A glutamate on a short helix juts from one face of a Clostridia mRNA interferase, offering a negative charge beside a patch of leucines. That face is the target here, and the binder is a nanobody. All structures and binding effects below come from computation rather than measurement, so they may not hold in the lab.

Target sequence: MKNNEKEPAIHRGDLFLADLGPGADGNRLLRPVLVIQNDIGNRFCDTVIVVPLTASFKAKRLLFSVLIPRGAETGLCGDHIALFSQIRTLPRSQFHPENRLGRSDANTMTQVDQAIQLSLGLSTLQKLQNRTRSRRKSS

Starting nanobody: QVQLVESGGGLVQPGGSLRLSCAASRSINSNHKVGWYRQAPGKERESVASHINEGNIYYADSVKGRFTISRDNAKNTVYLQMNSLKPEDTAVYYCTTYDFDTYEQSWGQGTQVTVSS

Modelled complex:
């Protein structure tokens, strides 16, 4: 199933190592990023919209941040924080299959959706809290 | 700046096997992605295999089922077991590491593998 012989599809929620270019987070070759572009864009656009990740836990205190857990599914060796104040676009050519780390789960992507809305001014913290207040206590 | 030295290349007949080794000058551990690339004459360098952990191992379609990447962190060594070799596998093979803490990628100087009758 996961062994397509061609180029891997790029899907929303995927994690990759990619080159963020000069001046972003220092002069490093590759950085972990989270794909946040919808899958129509991932299939047909020449660019991919991403959010960079950092291992620095100081960023966990920001309203525009989401924890991306370590593990086999994400491919991360340690927990990282996605920084929604630093949404970027990168050329599709940066997304090599050998640099695919894994994928974020649905629960994490729900938090990602909320952080995107807050960061881009599409909702306020109060509106997001009201939307997420469910009477269901189940996780 | 991790220094990487590949060994184990050579001349082998089609259908044969080789095991490549890559010695690292500093510790490699669970915070390192390791991998092998190759470059044949006149071709672009291509990824062959990479290893982050037991659940995240990549193989190029052209080598899947024939090649196995492994690592021994205690010996600071990365391996590539190459079975059922074909003339198309002829290339210079490069070891590479990526450090998730520093974002530094390091490359070896390469070892030649030639598959020929």
């Amino acid at each position: 199933m996961k062994n397509n012989e061609k180029e891997p599809a790029i899907h929303r929620g995927d994690l990759f190592l990619a080159d963020l270019g000069p001046g972003a987070d220092g002069n490093r070759l590759l950085r972990p990023v989270l794909v946040i572009q919808n899958d129509i864009g991932n299939r047909f656009c020449d660019t991919v919209i991403v959010v960079p990740l950092t291992a620095s836990f100081k960023a966990k205190r920001l309203l525009f941040s989401v924890l991306i857990p370590r593990g086999a599914e994400t491919g991360l060796c340690g927990d990282h924080i996605a920084l929604f104040s630093q949404i970027r676009t990168l050329p599709r050519s940066q997304f090599h299959p050998e640099n695919r780390l894994g994928r974020s789960d649905a629960n994490t992507m729900t938090q990602v959706d909320q952080a995107i809305q807050l960061s881009l001014g599409l909702s306020t913290l109060q509106k997001l809290q009201n939307r997420t207040r469910s009477r269901r206590k189940s996780s | 700046q991790v220094q990487l030295v590949e060994s184990g290349g050579g001349l082998v007949q089609p259908g044969g096997s080789l095991r490549l080794s890559c010695a690292a000058s500093r510790s490699i551990n669970s915070n390192h992605k390791v991998g092998w690339y190759r470059q044949a004459p006149g071709k672009e360098r291509e990824s062959v295999a990479s290893h982050i952990n037991e659940g995240n191992i990549y193989y190029a379609d052209s080598v899947k089922g024939r090649f196995t990447i492994s690592r021994d962190n205690a010996k600071n060594t990365v391996y590539l077991q190459m079975n059922s070799l074909k003339p198309e596998d002829t290339a210079v093979y490069y070891c590479t590491t990526y450090d998730f803490d520093t974002y530094e990628q390091s490359w070896g100087q390469g070892t030649q593998v030639t598959v020929s009758s």

Residues are numbered sequentially along each chain, without an antibody numbering scheme. The glutamate is target Glu98, which initially meets the nanobody's Tyr37, Ser47 and Tyr58, while the CDR3 loop covers target Leu17, Leu30 and Leu101. Each candidate is built from the current lead, the best design so far, and compared with it.

The first candidate changes Asn53 to Ser in CDR2 and Thr102 to Val in CDR3. Neither original residue holds a steady contact with the target. The pair ranks lower and is dropped. The replacements make no lasting contact either, so the interface does not explain the loss.

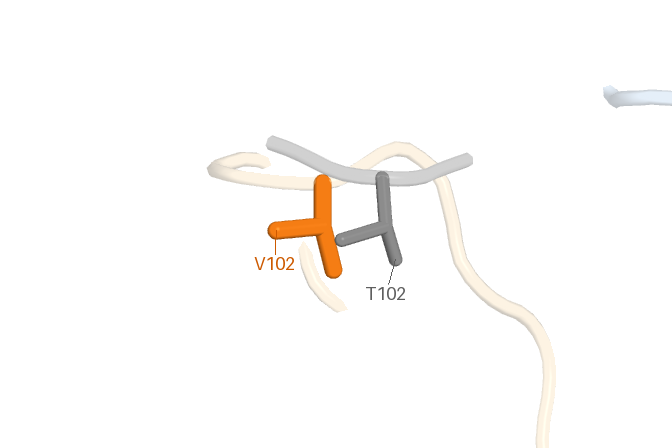
Thr102 to Val, with the old side chain gray and the new one orange; target residues, blue in other close-ups, are too distant to draw. Throughout, dashed lines are the polar contacts of just the one model drawn; the text goes by what most predictions agree on, which may be fewer bonds.

In CDR1, Lys33 to Asn replaces a side chain that rests against target Leu17 and hydrogen-bonds to target Asn99. The predicted loss is large, and the lysine stays. No reliable binding arrangement emerges for the variant. Asparagine is shorter and uncharged, so it probably lacks both lysine's reach and its attraction to nearby target Glu98.

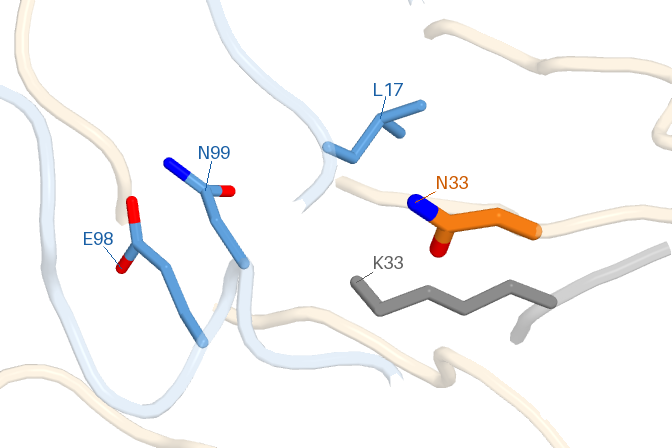
Lys33 to Asn, beside target Leu17, Glu98 and Asn99.

Glu104 to Arg reverses the charge of a CDR3 residue with no stable partner on the target. This candidate is predicted to bind better and becomes the current lead. The arginine only grazes target Asn27 and Leu29, so packing seems an unlikely cause. Charge is more plausible: target Asp25 lies nearby and would repel a glutamate but attract an arginine.

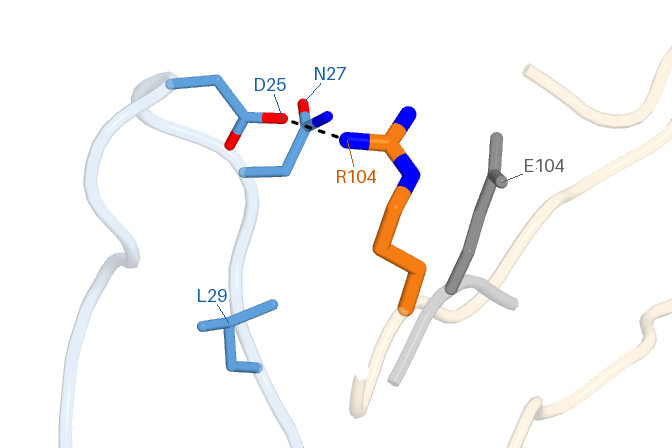
Glu104 to Arg, with target Asp25, Asn27 and Leu29.

Next, Gly55 to Arg in CDR2 comes with Phe100 to Tyr in CDR3. The glycine makes no persistent contact, while the phenylalanine lies against target Cys77 and Leu101. The combination ranks higher, and both substitutions are carried forward.

Arg55 now leans on target Ala72, and Tyr100 keeps the old ring's contacts while also reaching target Leu17. Elsewhere, binder Lys33 gains a salt bridge to target Glu98, and binder Ser47 and Ser50 trade their earlier contacts with that glutamate for hydrogen bonds to its side chain. A better-surrounded charge may explain the gain, though neither substitution can be credited alone.

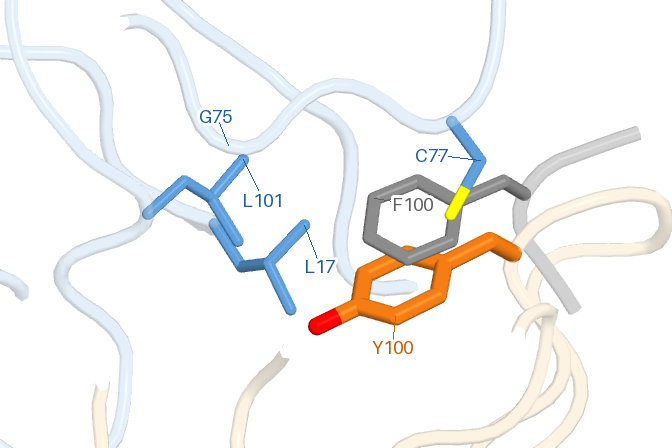
Phe100 to Tyr, among target Leu17, Gly75, Cys77 and Leu101.

Another candidate combines Arg55 to Asn, Tyr98 to Trp and Tyr103 to Trp. In the current lead, Arg55 touches target Ala72, Tyr98 covers target Leu17 and Leu30 and hydrogen-bonds to the latter's backbone, and Tyr103 lies along target Leu29, Arg31 and Pro32. The result is expected to be a much weaker binder and is set aside. It cannot be placed on the target with confidence. Two bulkier rings may crowd the same patch, although losing the arginine could also matter.

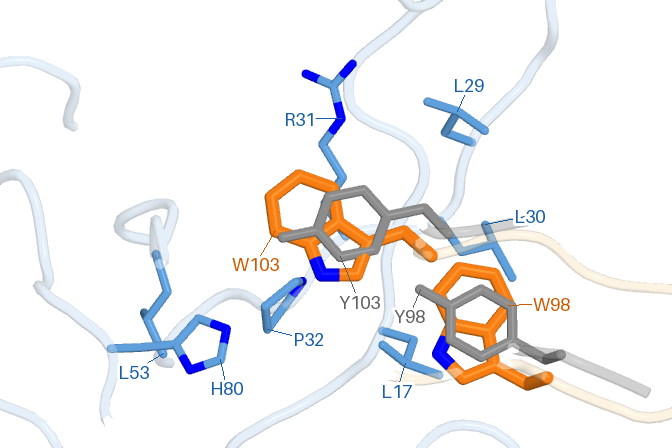
Tyr98 to Trp and Tyr103 to Trp, near target Leu17, Leu30, Arg31, Pro32 and His80.

Ile52 to His alters a CDR2 residue nestled against target Glu98 and Leu101. It ranks far lower, so isoleucine remains. Histidine forms a hydrogen bond to the Glu98 backbone but gives up the packing, and binder Ser47 and Ser50 lose their bonds to that glutamate's side chain. Other backbone bonds shift too. A flat, polar ring apparently fits poorly where a branched hydrocarbon sat, unsettling its neighbors.

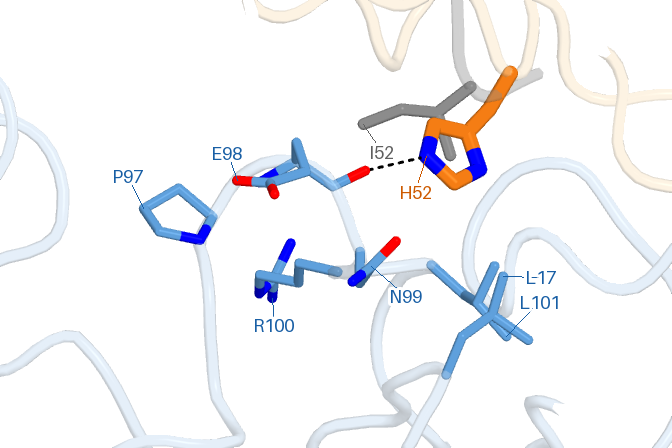
Ile52 to His, with target Leu17 and the stretch from Pro97 to Leu101.

Val34 to Thr puts a hydroxyl on a CDR1 residue that has no regular contact with the target. The substitution is predicted to be tolerated, ranking about level, and the current lead stands. Threonine does not engage the target either, though binder Ser47 picks up packing against target Glu98. Its similarity in shape to valine probably explains the quiet result.

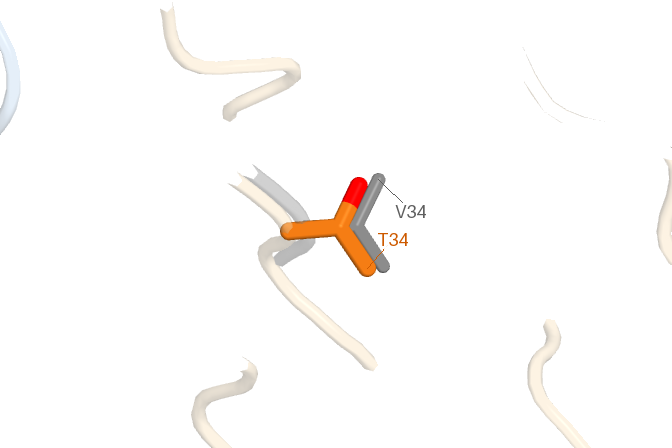
Val34 to Thr, with no target residue near enough to show.

Asn56 to Val, Tyr58 to Phe and Tyr103 to Phe each remove a polar group. Asn56 hydrogen-bonds to the backbone of target Leu101, Tyr58 sits on target His96, Pro97 and Glu98, and Tyr103 meets target Leu29, Arg31 and Pro32. Together they are predicted to be severely damaging, and none is kept. No dependable complex is available to inspect. Valine's side chain cannot make the asparagine's bond, but either missing tyrosine hydroxyl might contribute as well.

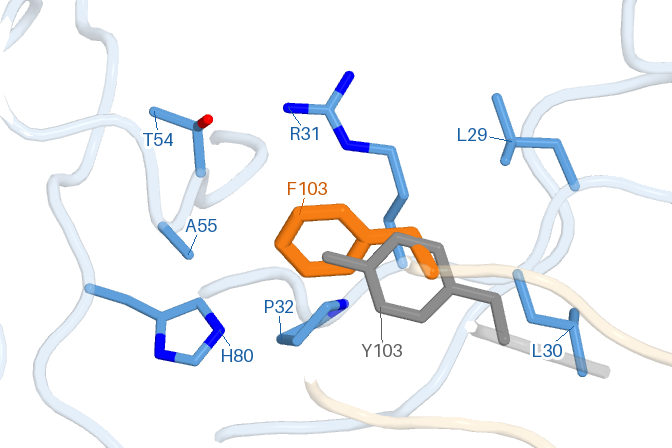
Tyr103 to Phe, near target Leu29, Leu30, Arg31, Pro32 and His80.

Val34 to Thr returns alongside Tyr98 to Ile and Gln105 to Arg. Val34 has no steady partner, Tyr98 contacts target Leu17 and Leu30 with a hydrogen bond to the Leu30 backbone, and Gln105 just brushes that same leucine. The outcome is a predicted gain, and all three enter the current lead.

Ile98 keeps only the packing against target Leu30, Arg105 skims it, and Thr34 stays out of contact. Binder Asn31 now meets target Cys77 and binder Lys33 bonds to the target's Glu98 backbone, while Tyr100 leaves target Leu17 and Tyr103 leaves target Arg31. A smaller residue at binder position 98 may let the loops settle differently. Thr34 did little alone, which points toward the CDR3 substitutions without separating them.

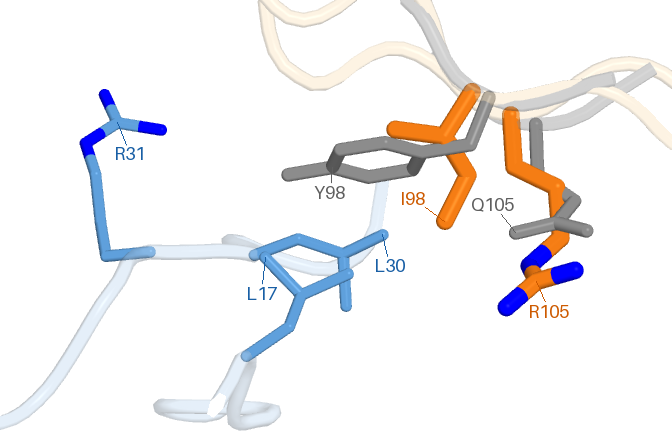
Tyr98 to Ile and Gln105 to Arg, beside target Leu17, Leu30 and Arg31.

In CDR2, one candidate makes Ile52 to Trp, Arg55 to Trp and Tyr58 to Asn. The outgoing isoleucine touches target Glu98 and Leu101, the arginine touches target Ala72, and the tyrosine spans target His96 to Glu98. This design is predicted to bind far worse and is discarded. With no trustworthy placement, the cause is uncertain: added bulk at 52 or 55 and the lost ring at 58 are all plausible.

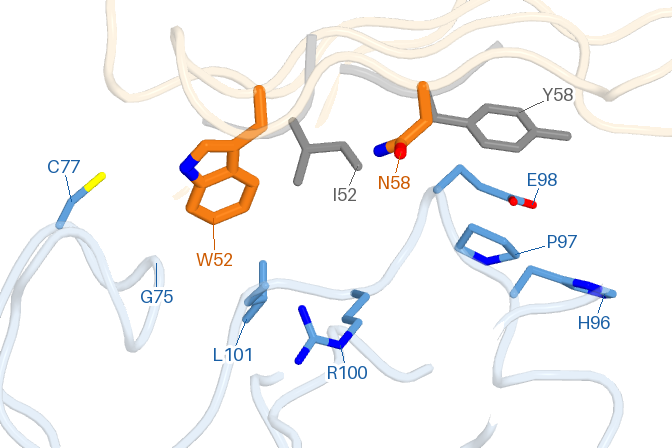
Ile52 to Trp and Tyr58 to Asn, near target Cys77, His96, Pro97, Glu98 and Leu101.

Arg55 to Glu and Phe100's successor, Tyr100, to Gln change the residues that rest on target Ala72 and on target Cys77 and Leu101, respectively. A large predicted loss follows, leaving the current lead in place. Glu55 hardly reaches Ala72, and Gln100 holds Cys77 but lets go of Leu101. Thinner packing at both sites is a likely cause, since a polar amide covers a leucine less well than a ring and glutamate is shorter than arginine.

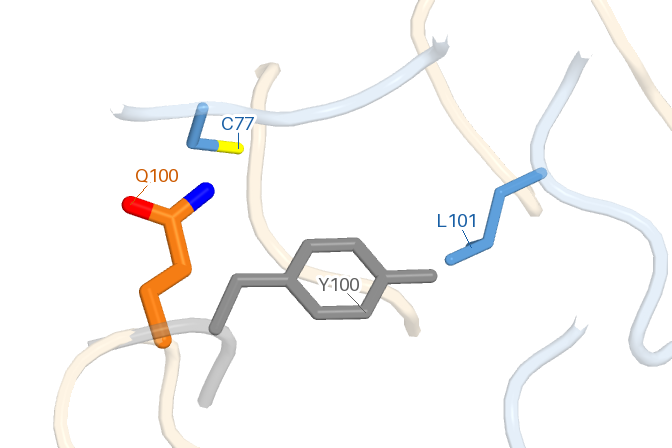
Tyr100 to Gln, with target Cys77 and Leu101.

Asn56 to Arg is paired with Tyr103 to Ala. Asn56 bonds to the target's Leu101 backbone, while Tyr103 by now nestles among target Leu17, Leu30 and Pro32 and hydrogen-bonds to target His80. The candidate ranks much lower and is not kept.

The nanobody shifts on the target. Arg56 touches Leu101 and bonds to the backbone of target Arg100, but brings its positive charge close to that arginine's own. Ala103 makes only glancing contacts, binder Ser50 loses its bond to target Glu98, and Tyr100 trades target Cys77 for Leu17. Repulsion and the missing ring could both contribute.

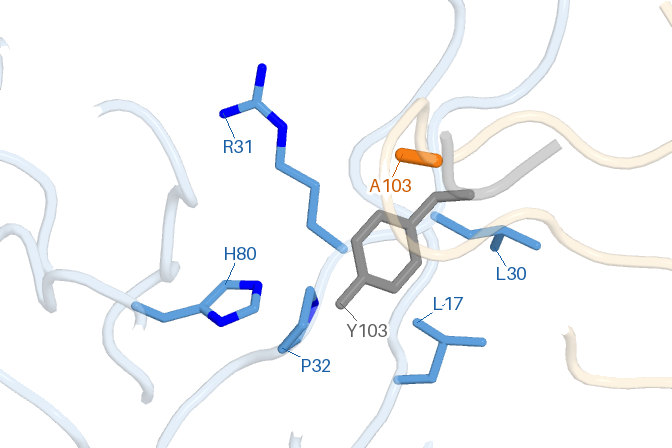
Tyr103 to Ala, among target Leu17, Leu30, Arg31, Pro32 and His80.

Tyr103 to His, on its own, puts a smaller ring where the tyrosine meets target Leu17, Leu30, Pro32 and His80. It is expected to be a weaker binder, so tyrosine is retained. Histidine lies along target Leu29, Leu30 and Arg31 and hydrogen-bonds to the Leu30 backbone, while binder Tyr100 regains target Leu17. These contacts apparently do not make up for the tyrosine's reach to Pro32 and His80.

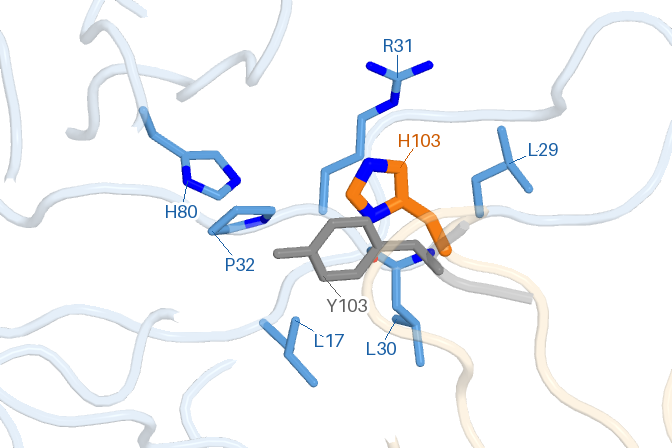
Tyr103 to His, with target Leu17, Leu29 through Pro32, and His80.

Lys33 to Leu, Asn53 to His and Tyr58 to Arg arrive together. Lys33 forms a salt bridge with target Glu98 and hydrogen-bonds to its backbone and to target Asn99. Asn53 now bonds to the target's Leu101 backbone, and Tyr58 covers target His96 to Glu98. The set is predicted to be highly damaging and is dropped. No credible binding geometry results. Leucine cannot supply lysine's charge or hydrogen bonds, which fits the earlier loss at position 33, but the other substitutions may share the blame.

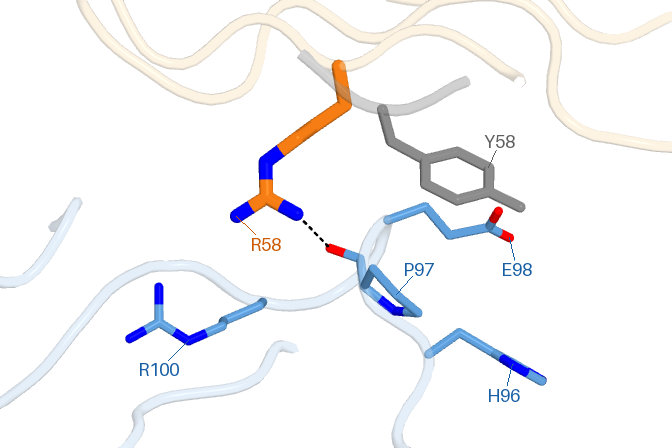
Tyr58 to Arg, beside target His96, Pro97, Glu98 and Arg100.

The next combination is Ser30 to Gln, Arg55 to Phe and Tyr58 to Gly. Ser30 lightly brushes target Cys77, Arg55 leans on target Ala72, and Tyr58 lies over target His96 to Glu98. Predicted binding is much worse, and the current lead holds. The variant's position on the target is unresolved. Glycine removes the whole side chain at 58, making it a reasonable suspect, though its effect is not isolated.

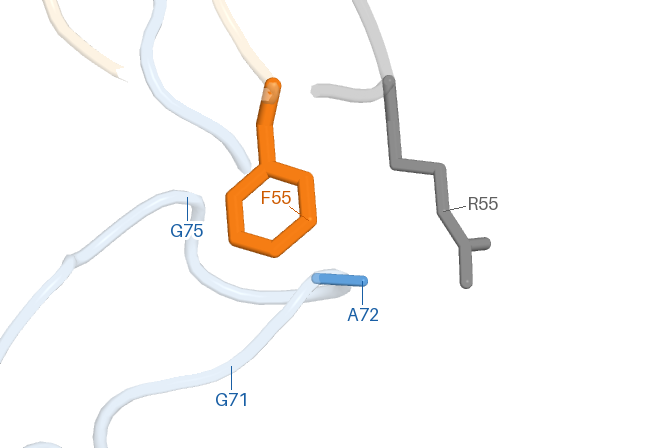
Arg55 to Phe, near target Gly71, Ala72 and Gly75.

Tyr58 to Asp changes only the ring that rests on target His96, Pro97 and Glu98. This candidate ranks far lower, and the tyrosine stays. Again, no convincing complex is predicted. Aspartate probably costs twice, removing a broad surface from the proline and placing a negative charge near the glutamate.

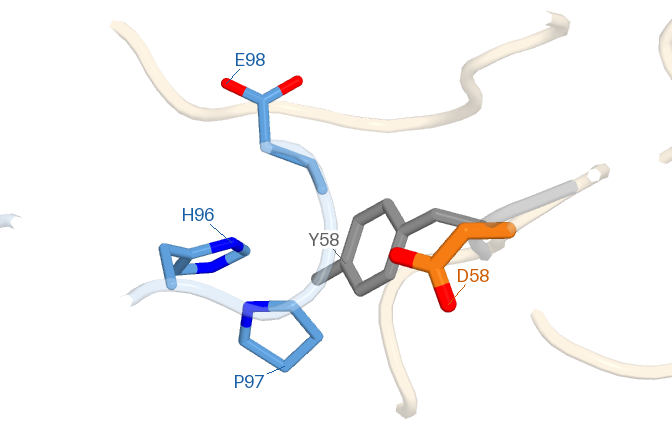
Tyr58 to Asp, laid onto the earlier design's pose, with target His96, Pro97 and Glu98.

The best design overall carries Val34 to Thr, Gly55 to Arg, Tyr98 to Ile, Phe100 to Tyr, Glu104 to Arg and Gln105 to Arg. It ranks far higher than the start, and its interface is predicted with confidence.

Final nanobody: QVQLVESGGGLVQPGGSLRLSCAASRSINSNHKTGWYRQAPGKERESVASHINERNIYYADSVKGRFTISRDNAKNTVYLQMNSLKPEDTAVYYCTTIDYDTYRRSWGQGTQVTVSS

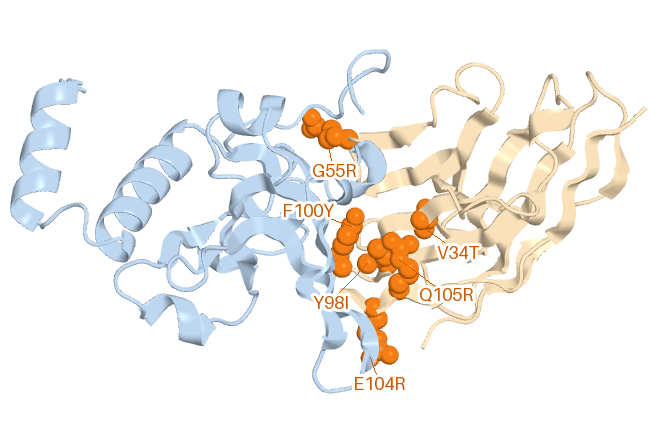
The final complex, with the target pale blue, the binder pale orange and side chains that differ from the start as orange spheres.

The predictions favor a binder that surrounds target Glu98 with a positive charge from Lys33 and hydroxyls from Tyr37, Ser47 and Ser50. Beside that polar cluster, they favor a branched hydrophobic residue at binder position 52 and a tyrosine at 58 over target Pro97, with binder Asn53 and Asn56 bonding to the target's Leu101 backbone.

In CDR3, the preferred arrangement has an aromatic ring at 100 against target Cys77 and Leu101, and a tyrosine at 103 reaching target Pro32 and His80. Isoleucine suffices at 98 against target Leu30. Arginine is favored at 104, where it ends up in a salt bridge with target Asp25, while the arginines at 55 and 105 are supported only in combinations. The predictions argue against shortening and neutralizing binder Lys33, putting histidine at 52 or 103, or replacing the ring at 58 with an acid. Less directly, they also warn against crowding the interface with tryptophans or placing a positive charge beside target Arg100.